# Designing a minibinder against a Flavobacteriaceae BIG2 domain-containing protein

A surface made largely of β-strands poses a twofold chemical problem: exposed backbone groups need hydrogen-bond partners, while the side chains, a mixture of nonpolar and polar, need a complementary shape to cover them. The target here, a BIG2 domain-containing protein from Flavobacteriaceae, offered such a site. All structures and binding outcomes below were computed, not measured.

Target sequence: MELKEGYLPISSRSVVQGTIDCSSAAPAIATDARQALFIALTNPSKQNVEYAIYNDSVGKVVASGTLTSGNSTSVIVKAQDNPNIVRIQNQSPCDASGVTPQLTYAASTQ

Starting binder: DDFEIYTFEFKSPEDIDEYYEFILEVIREFMEEFEEEEEEEEEEEEEIIYMARQFIQVVLEMILRAQQ

Predicted complex (target, then binder):
Amino acid sequence: MELKEGYLPISSRSVVQGTIDCSSAAPAIATDARQALFIALTNPSKQNVEYAIYNDSVGKVVASGTLTSGNSTSVIVKAQDNPNIVRIQNQSPCDASGVTPQLTYAASTQ
Amino acid sequence: DDFEIYTFEFKSPEDIDEYYEFILEVIREFMEEFEEEEEEEEEEEEEIIYMARQFIQVVLEMILRAQQ
Repeated sequence: MELKEGYLPISSRSVVQGTIDCSSAAPAIATDARQALFIALTNPSKQNVEYAIYNDSVGKVVASGTLTSGNSTSVIVKAQDNPNIVRIQNQSPCDASGVTPQLTYAASTQ
Repeated sequence: DDFEIYTFEFKSPEDIDEYYEFILEVIREFMEEFEEEEEEEEEEEEEIIYMARQFIQVVLEMILRAQQ
């Protein structure tokens, strides 16, 4: 049974943005079929950030890496026949010191 | 293993112009892969350019904020 109205797709020509705390993930981002998902990631924190991009539609992490302080990267999830459903994850461990790595993202469908 | 993705690393905010050209090339590549009617391409390209420019502005601002 498919959901009719229970998600907020970004195919409406908007850019979604957010910040992801340690050991957390952004809300799922869904594309329409045959749309790519453009993701930019930045690390505004003083610590390294470990990130992963999980694609539910293919059932695996499709990209992962480390962002050093103040650095940015982009991952583009290729268009496919089925919608992409993507979770951007900050896999950095939360530590007890109270200084936590932050992962900032912007995403858009095309 | 990463056939389903493309990546681009920013070494400085000035790389945003190169990134813009890169994303346009990626978009045109997938449009060719899924293209079924040729006559609608021009209107779709205008929308794509508009959206790419909007996204690029957001990305540039985000990169600059991260360097504060």

In the starting model, the 68-residue binder ran its strand alongside the target's, with backbone hydrogen bonds from binder E4, Y6, F8 and F10 to the target stretch between S72 and K78. Its first helix covered target F38, I76 and A79, and its second reached from target R13 to P44. Each round tested a substitution on the working design, meaning the best design up to that point.

Round 1. Carrying R65Y, the binder was predicted to bind about as before. The arginine, in the second helix, had no steady partner, whereas the tyrosine lay against target P44. Aromatic rings often pair well with proline, but neighbouring contacts with target Q17, A40 and L41 faded, perhaps offsetting any benefit. The substitution was not kept.

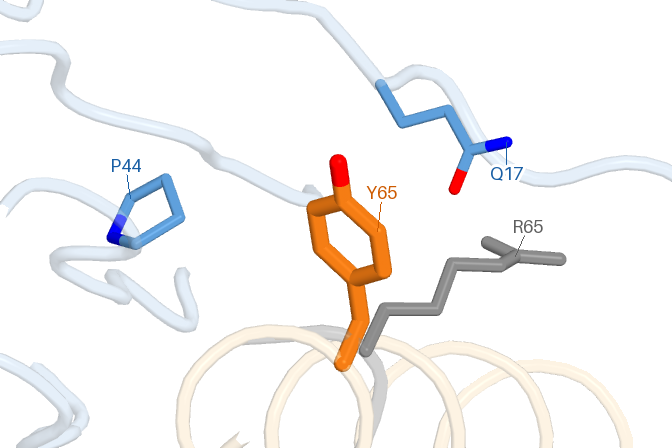
R65Y near target Q17 and P44, with the old side chain in gray, the new one in orange and target residues in blue. Throughout, dashed lines are the polar contacts of just the one model drawn; the text counts only contacts that most of the models share.

Round 2. With A52L, predicted binding held steady. In the second helix, alanine had only grazed target Q110, and the longer leucine rested against it. A nonpolar group may gain little from a polar residue at the end of a chain, and binder V26 also lost touch with target F38. Alanine stayed.

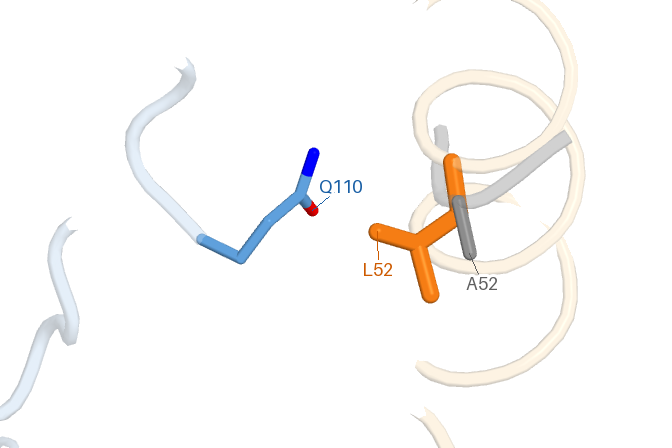
A52L beside target Q110.

Round 3. The F10Y substitution severely compromised predicted affinity and was discarded. In the loop after the binder's strand, tyrosine preserved the backbone bond to target S72 and the contacts with S72 and T73, and also reached S74. Although other contacts appeared, binder F8 lost its hydrogen bond to target T73 and binder I63 left S72. The added hydroxyl may have disturbed a closely fitted strand pairing.

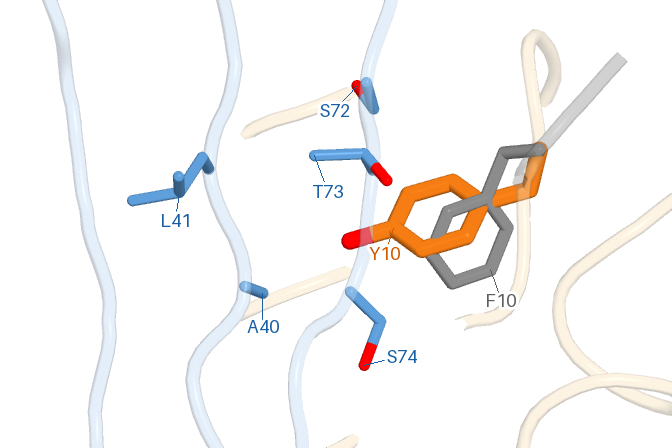
F10Y among target A40, L41, S72, T73 and S74.

Round 4. For E36A, the model showed essentially no change from the working design, so it was not adopted. This loop glutamate had merely brushed target R34, and alanine had no steady partner. Opposite charges can lie near each other without forming a useful salt bridge, which was probably the case here.

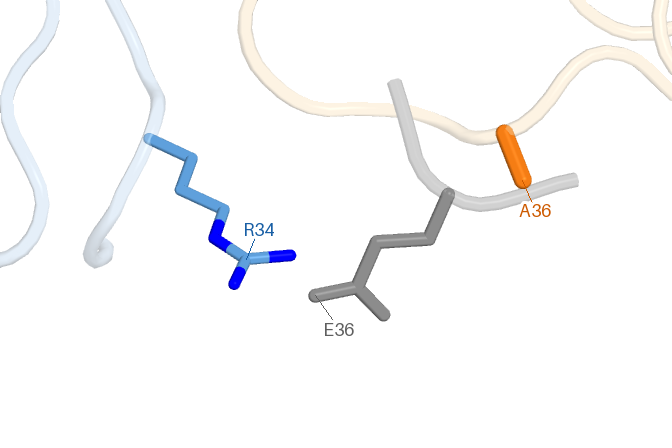
E36A near target R34.

Round 5. Given E4Q, the binder was expected to bind much as it had. Position 4, just before the binder's strand, kept its backbone bond to target K78, and the glutamine added a contact with that lysine. Removing the negative charge seemed to cost little, but the substitution was not taken up.

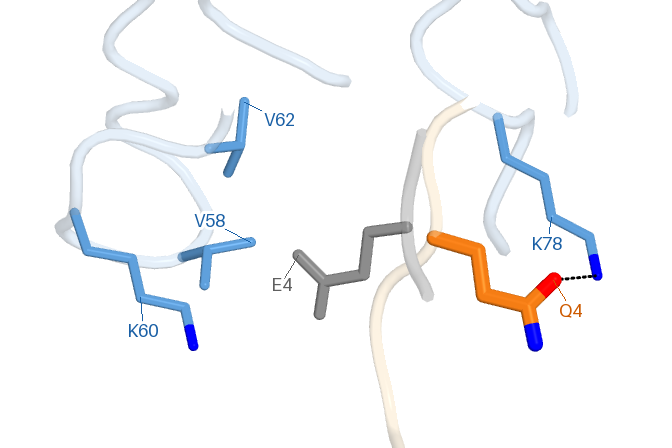
E4Q with target V58, K60, V62 and K78.

Round 6. With E4D, modelled binding stayed about level, and glutamate remained. The shorter aspartate also preserved the bond to target K78. A bond between backbones needs no particular side chain, which would explain why these polar residues were interchangeable.

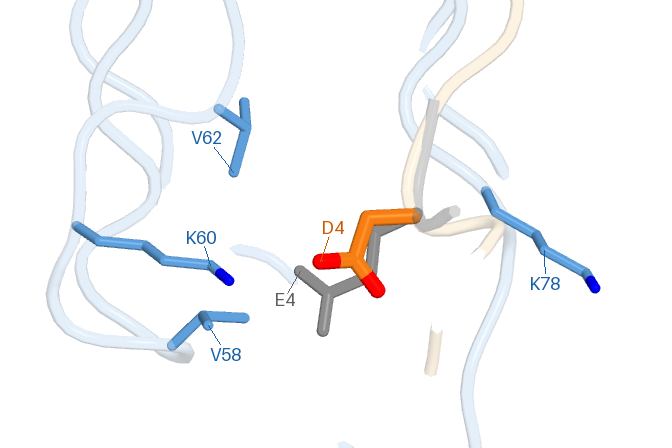
E4D with target V58, K60, V62 and K78.

Round 7. The F22L substitution spared predicted affinity. Leucine took over the phenylalanine's contact from the first helix to target I76, suggesting that nonpolar bulk served here with or without a ring. The working design kept F22.

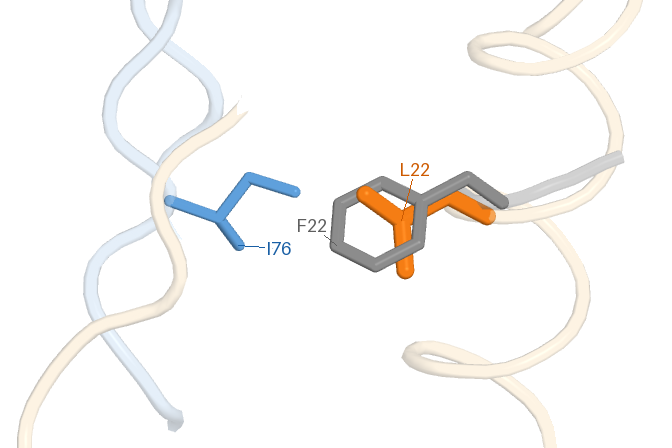
F22L against target I76.

Round 8. Y6I was computed to be on a par with the working design and was set aside. Isoleucine maintained this strand position's backbone bond and side-chain contact with target I76, and also touched K78. β-branched residues suit strands, and the tyrosine's ring and hydroxyl appeared dispensable.

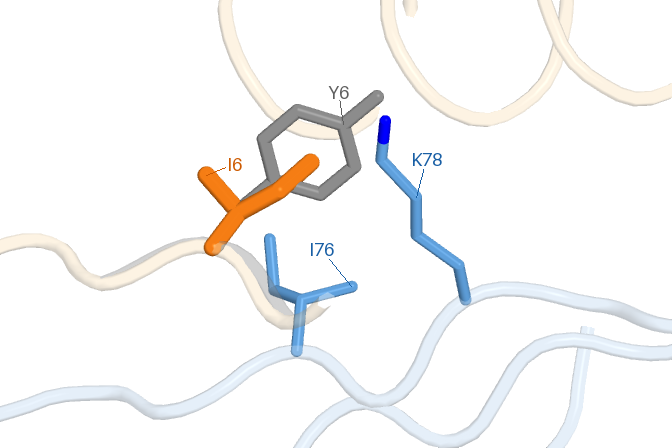
Y6I beside target I76 and K78.

Round 9. Bearing A66F, the binder was predicted to bind less readily, so alanine stayed. Near the end of the second helix, alanine had touched target P44, and phenylalanine reached both P44 and T42. No lost contact explained the decline, though the ring may have been too bulky for this spot.

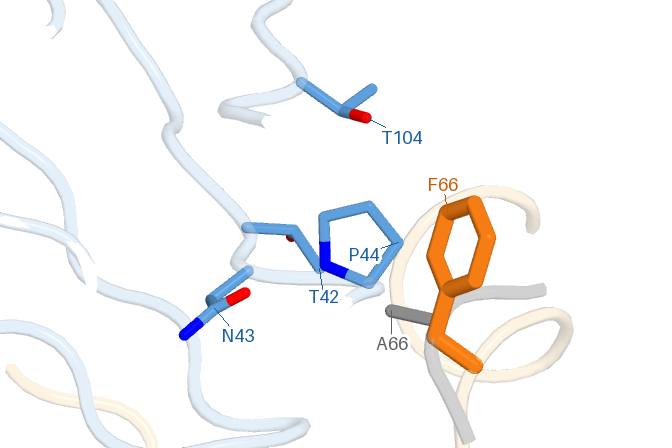
A66F near target T42, N43, P44 and T104.

Round 10. With E4Y, predicted binding improved, and this variant became the working design. Glutamate had offered only its backbone bond to target K78. Tyrosine kept that bond and spread over target V58, K60 and V62, while the backbone of binder D2 gained a hydrogen bond to K78. The ring probably helped by covering the valines and the hydrocarbon part of the lysine, a patch that the polar residues tried here had left unused.

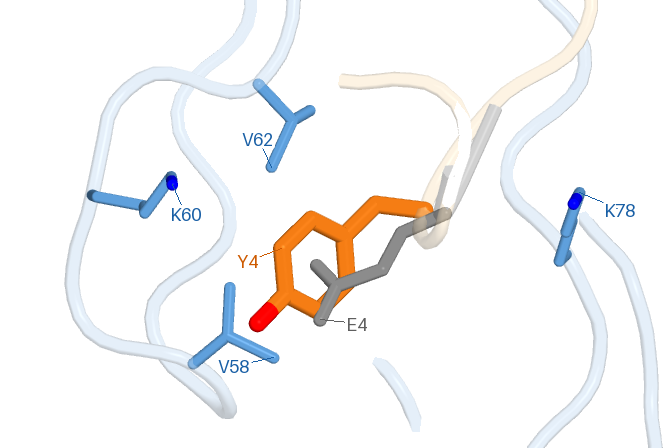
E4Y with target V58, K60, V62 and K78.

Round 11. The I63F substitution sharply reduced predicted affinity and was dropped. Isoleucine in the second helix had touched target S72, and phenylalanine extended to N71 as well. New interactions appeared, including a salt bridge from binder E33 to target K78, but binder Y4 lost target V58 and K60, and binder D2 lost its bond to K78. Such distant changes suggested that fitting the ring in had shifted the binder as a whole.

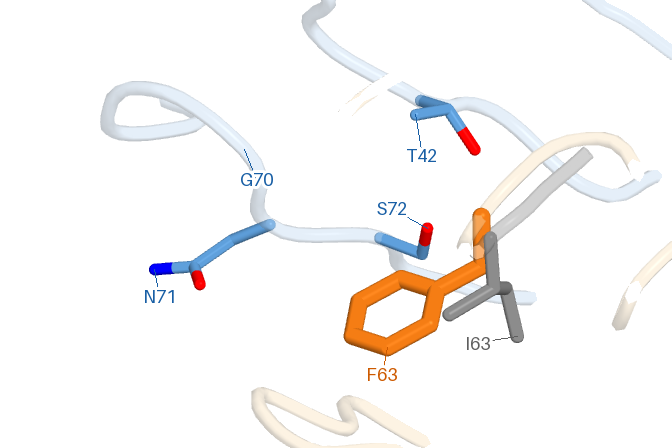
I63F near target T42, G70, N71 and S72.

Round 12. For I5V, the computed result was little different from the working design. In the binder's strand, valine still met target V62 and V75, giving up A63 while reaching I76 and V77. Either branched, nonpolar side chain seemed to suit this surface, and isoleucine was retained.

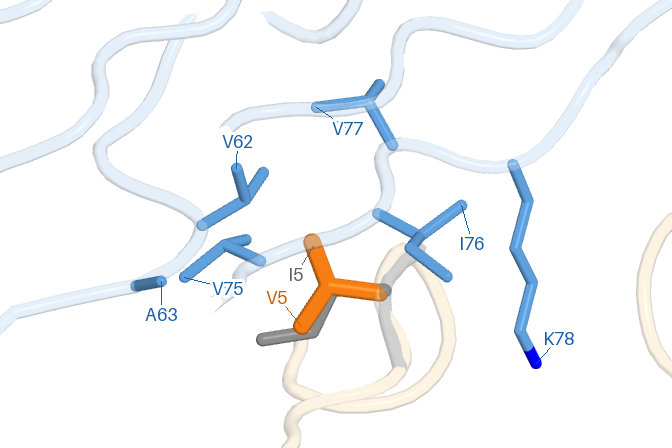
I5V among target V62, A63, V75, I76, V77 and K78.

Round 13. With F22D in place, the binder was predicted to bind far less readily and was rejected. The model could not place it reliably on the target, so its contacts could not be read. Since leucine had been tolerated against target I76, a likely cause was the introduction of a short, charged side chain into a nonpolar environment, which might also have unsettled the binder's own fold.

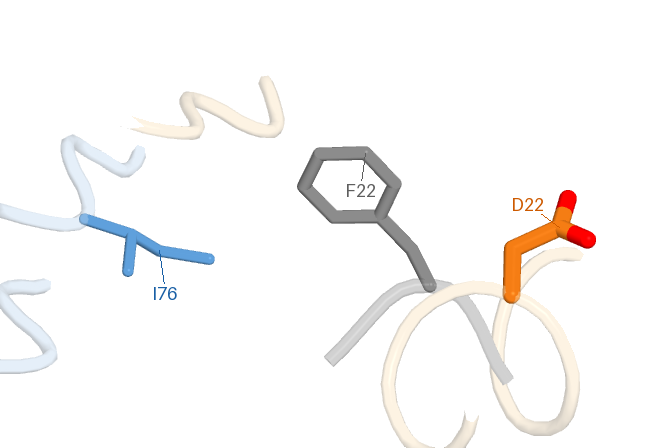
F22D near target I76, with the variant laid onto the earlier design's pose.

Round 14. With A66W, predicted binding weakened, and alanine again stayed. Like phenylalanine, tryptophan added target T42 to the existing P44 contact. The contacts alone did not account for the loss, but the agreement between these rings pointed to limited room at the helix end.

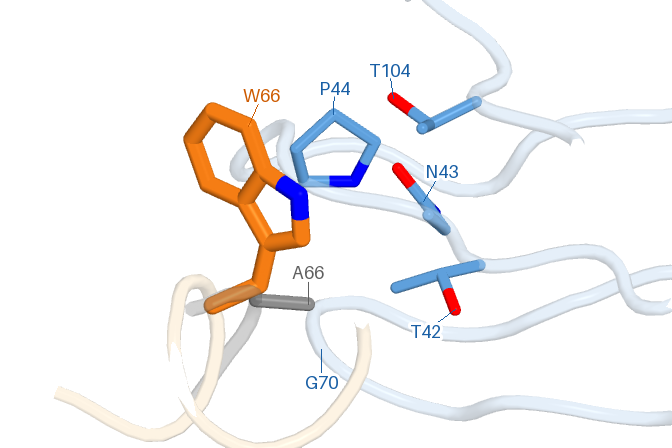
A66W near target T42, N43, P44, G70 and T104.

Round 15. The Y4F substitution left predicted affinity about the same. Phenylalanine reproduced the tyrosine's contacts with target V58, K60 and V62 and its backbone bond to K78. The benefit therefore seemed to come from the ring, with little owed to the hydroxyl. Y4 was carried forward.

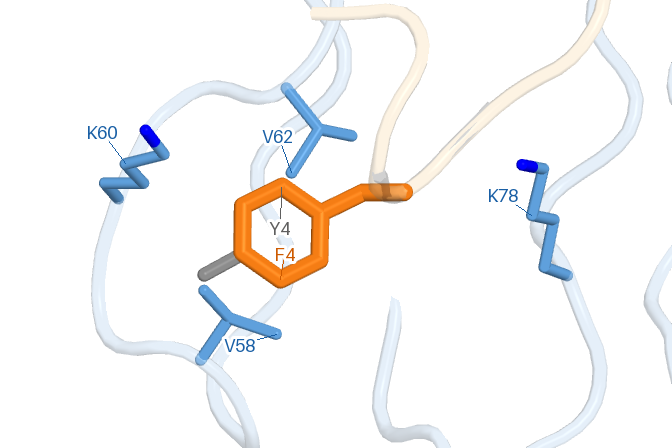
Y4F with target V58, K60, V62 and K78.

Round 16. F3P roughly matched the working design in the model and was not retained. In the binder's opening loop, both residues made only glancing contact with target K78. Proline restricts the backbone, but this peripheral position apparently accommodated it.

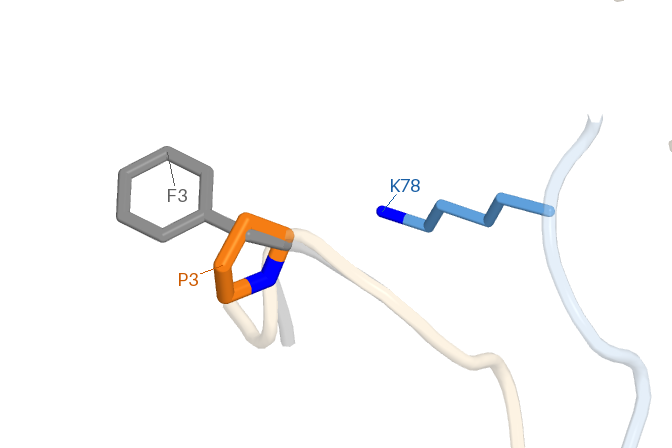
F3P near target K78.

Round 17. Carrying F3L, the binder was expected to bind as before, so phenylalanine remained. Leucine likewise only skimmed target K78. Binder D1 formed a backbone bond with target V62, but a bond from a presumably mobile chain end may be worth little.

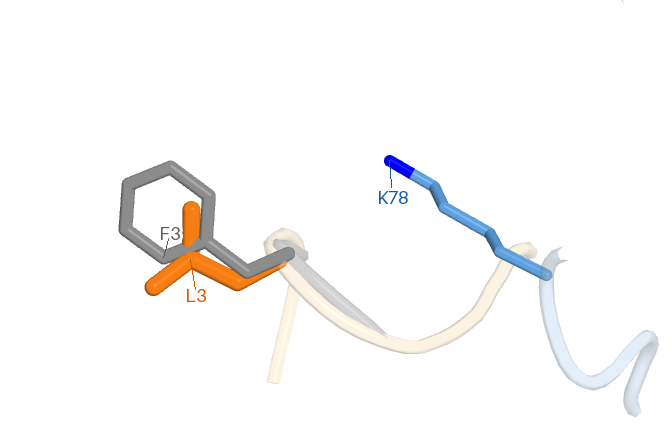
F3L near target K78.

Round 18. With Y4K, modelled binding weakened, and tyrosine was kept. Lysine retained the backbone bond to target K78 and touched that residue, but abandoned V58, K60 and V62. Binder D2 lost its bond to K78, and binder F3 moved onto target N55, V58 and V62 without making up the deficit. Loss of the ring was the likely cause, perhaps compounded by positive charge near the target's lysines.

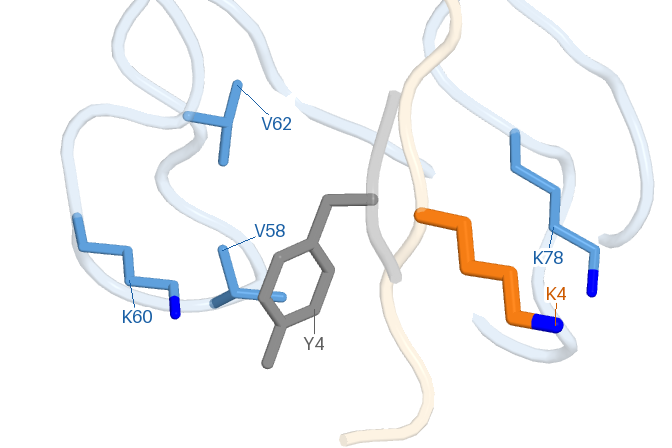
Y4K with target V58, K60, V62 and K78.

Round 19. The I27G substitution boosted predicted affinity and entered the working design. Isoleucine in the first helix had rested on target F38 and Q110, whereas glycine had no steady contact. In the second helix, binder M51 now reached target F38, Y50 met target R13, and the backbone of E47 bonded to target Q110, although binder Y6 and M62 lost side-chain contact with target I76 and L41, respectively. Glycine usually destabilizes helices, but removing bulk here may have let the second helix settle more closely onto the target.

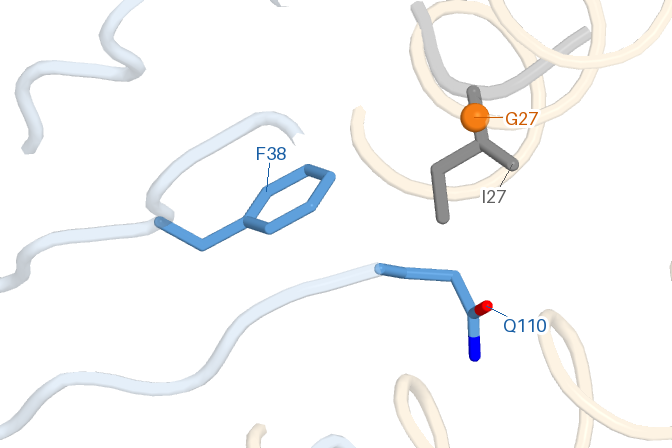
I27G near target F38 and Q110.

The best design overall was E4Y/I27G, which had a confidently modelled interface and was predicted to bind far better than the starting binder.

Final binder: DDFYIYTFEFKSPEDIDEYYEFILEVGREFMEEFEEEEEEEEEEEEEIIYMARQFIQVVLEMILRAQQ

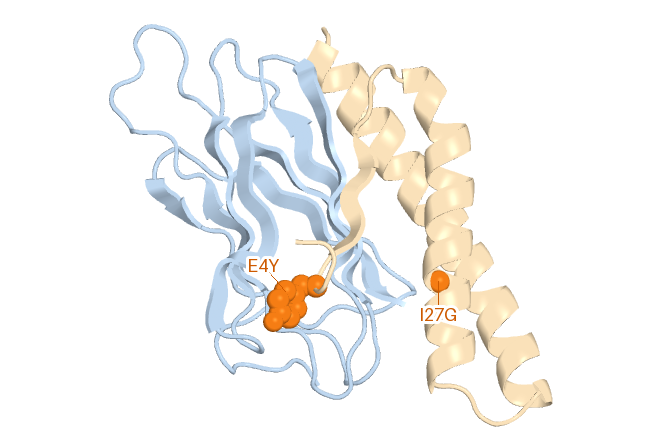
The final complex, with the target in pale blue, the binder in pale orange and the side chains that differ from the start as orange spheres.

The predictions favored a binder that paired its backbone with target S72 through K78, using positions 4, 6, 8 and 10. Within that stretch they favored tyrosine or phenylalanine at 4 to cover target V58, K60 and V62, and phenylalanine over tyrosine at 10. Isoleucine or valine served at 5, and tyrosine or isoleucine at 6. In the first helix, they favored a sizeable nonpolar residue at 22 against target I76, and glycine over isoleucine at 27. Binder I23, V26, F30, M51, F55 and M62 supplied much of the remaining nonpolar cover, and binder E47 paired with target R13, though none of these was varied.

The choices to avoid, by these predictions, were aspartate at 22, a hydroxyl on the ring at 10, phenylalanine at 63, large aromatics at 66, and the polar or charged residues tried at 4. Substitutions at 3, 36, 52 and 65 mattered little. Added contacts alone were a poor guide, and the favored substitutions appeared to cover an unused patch or make room while leaving the strand pairing intact.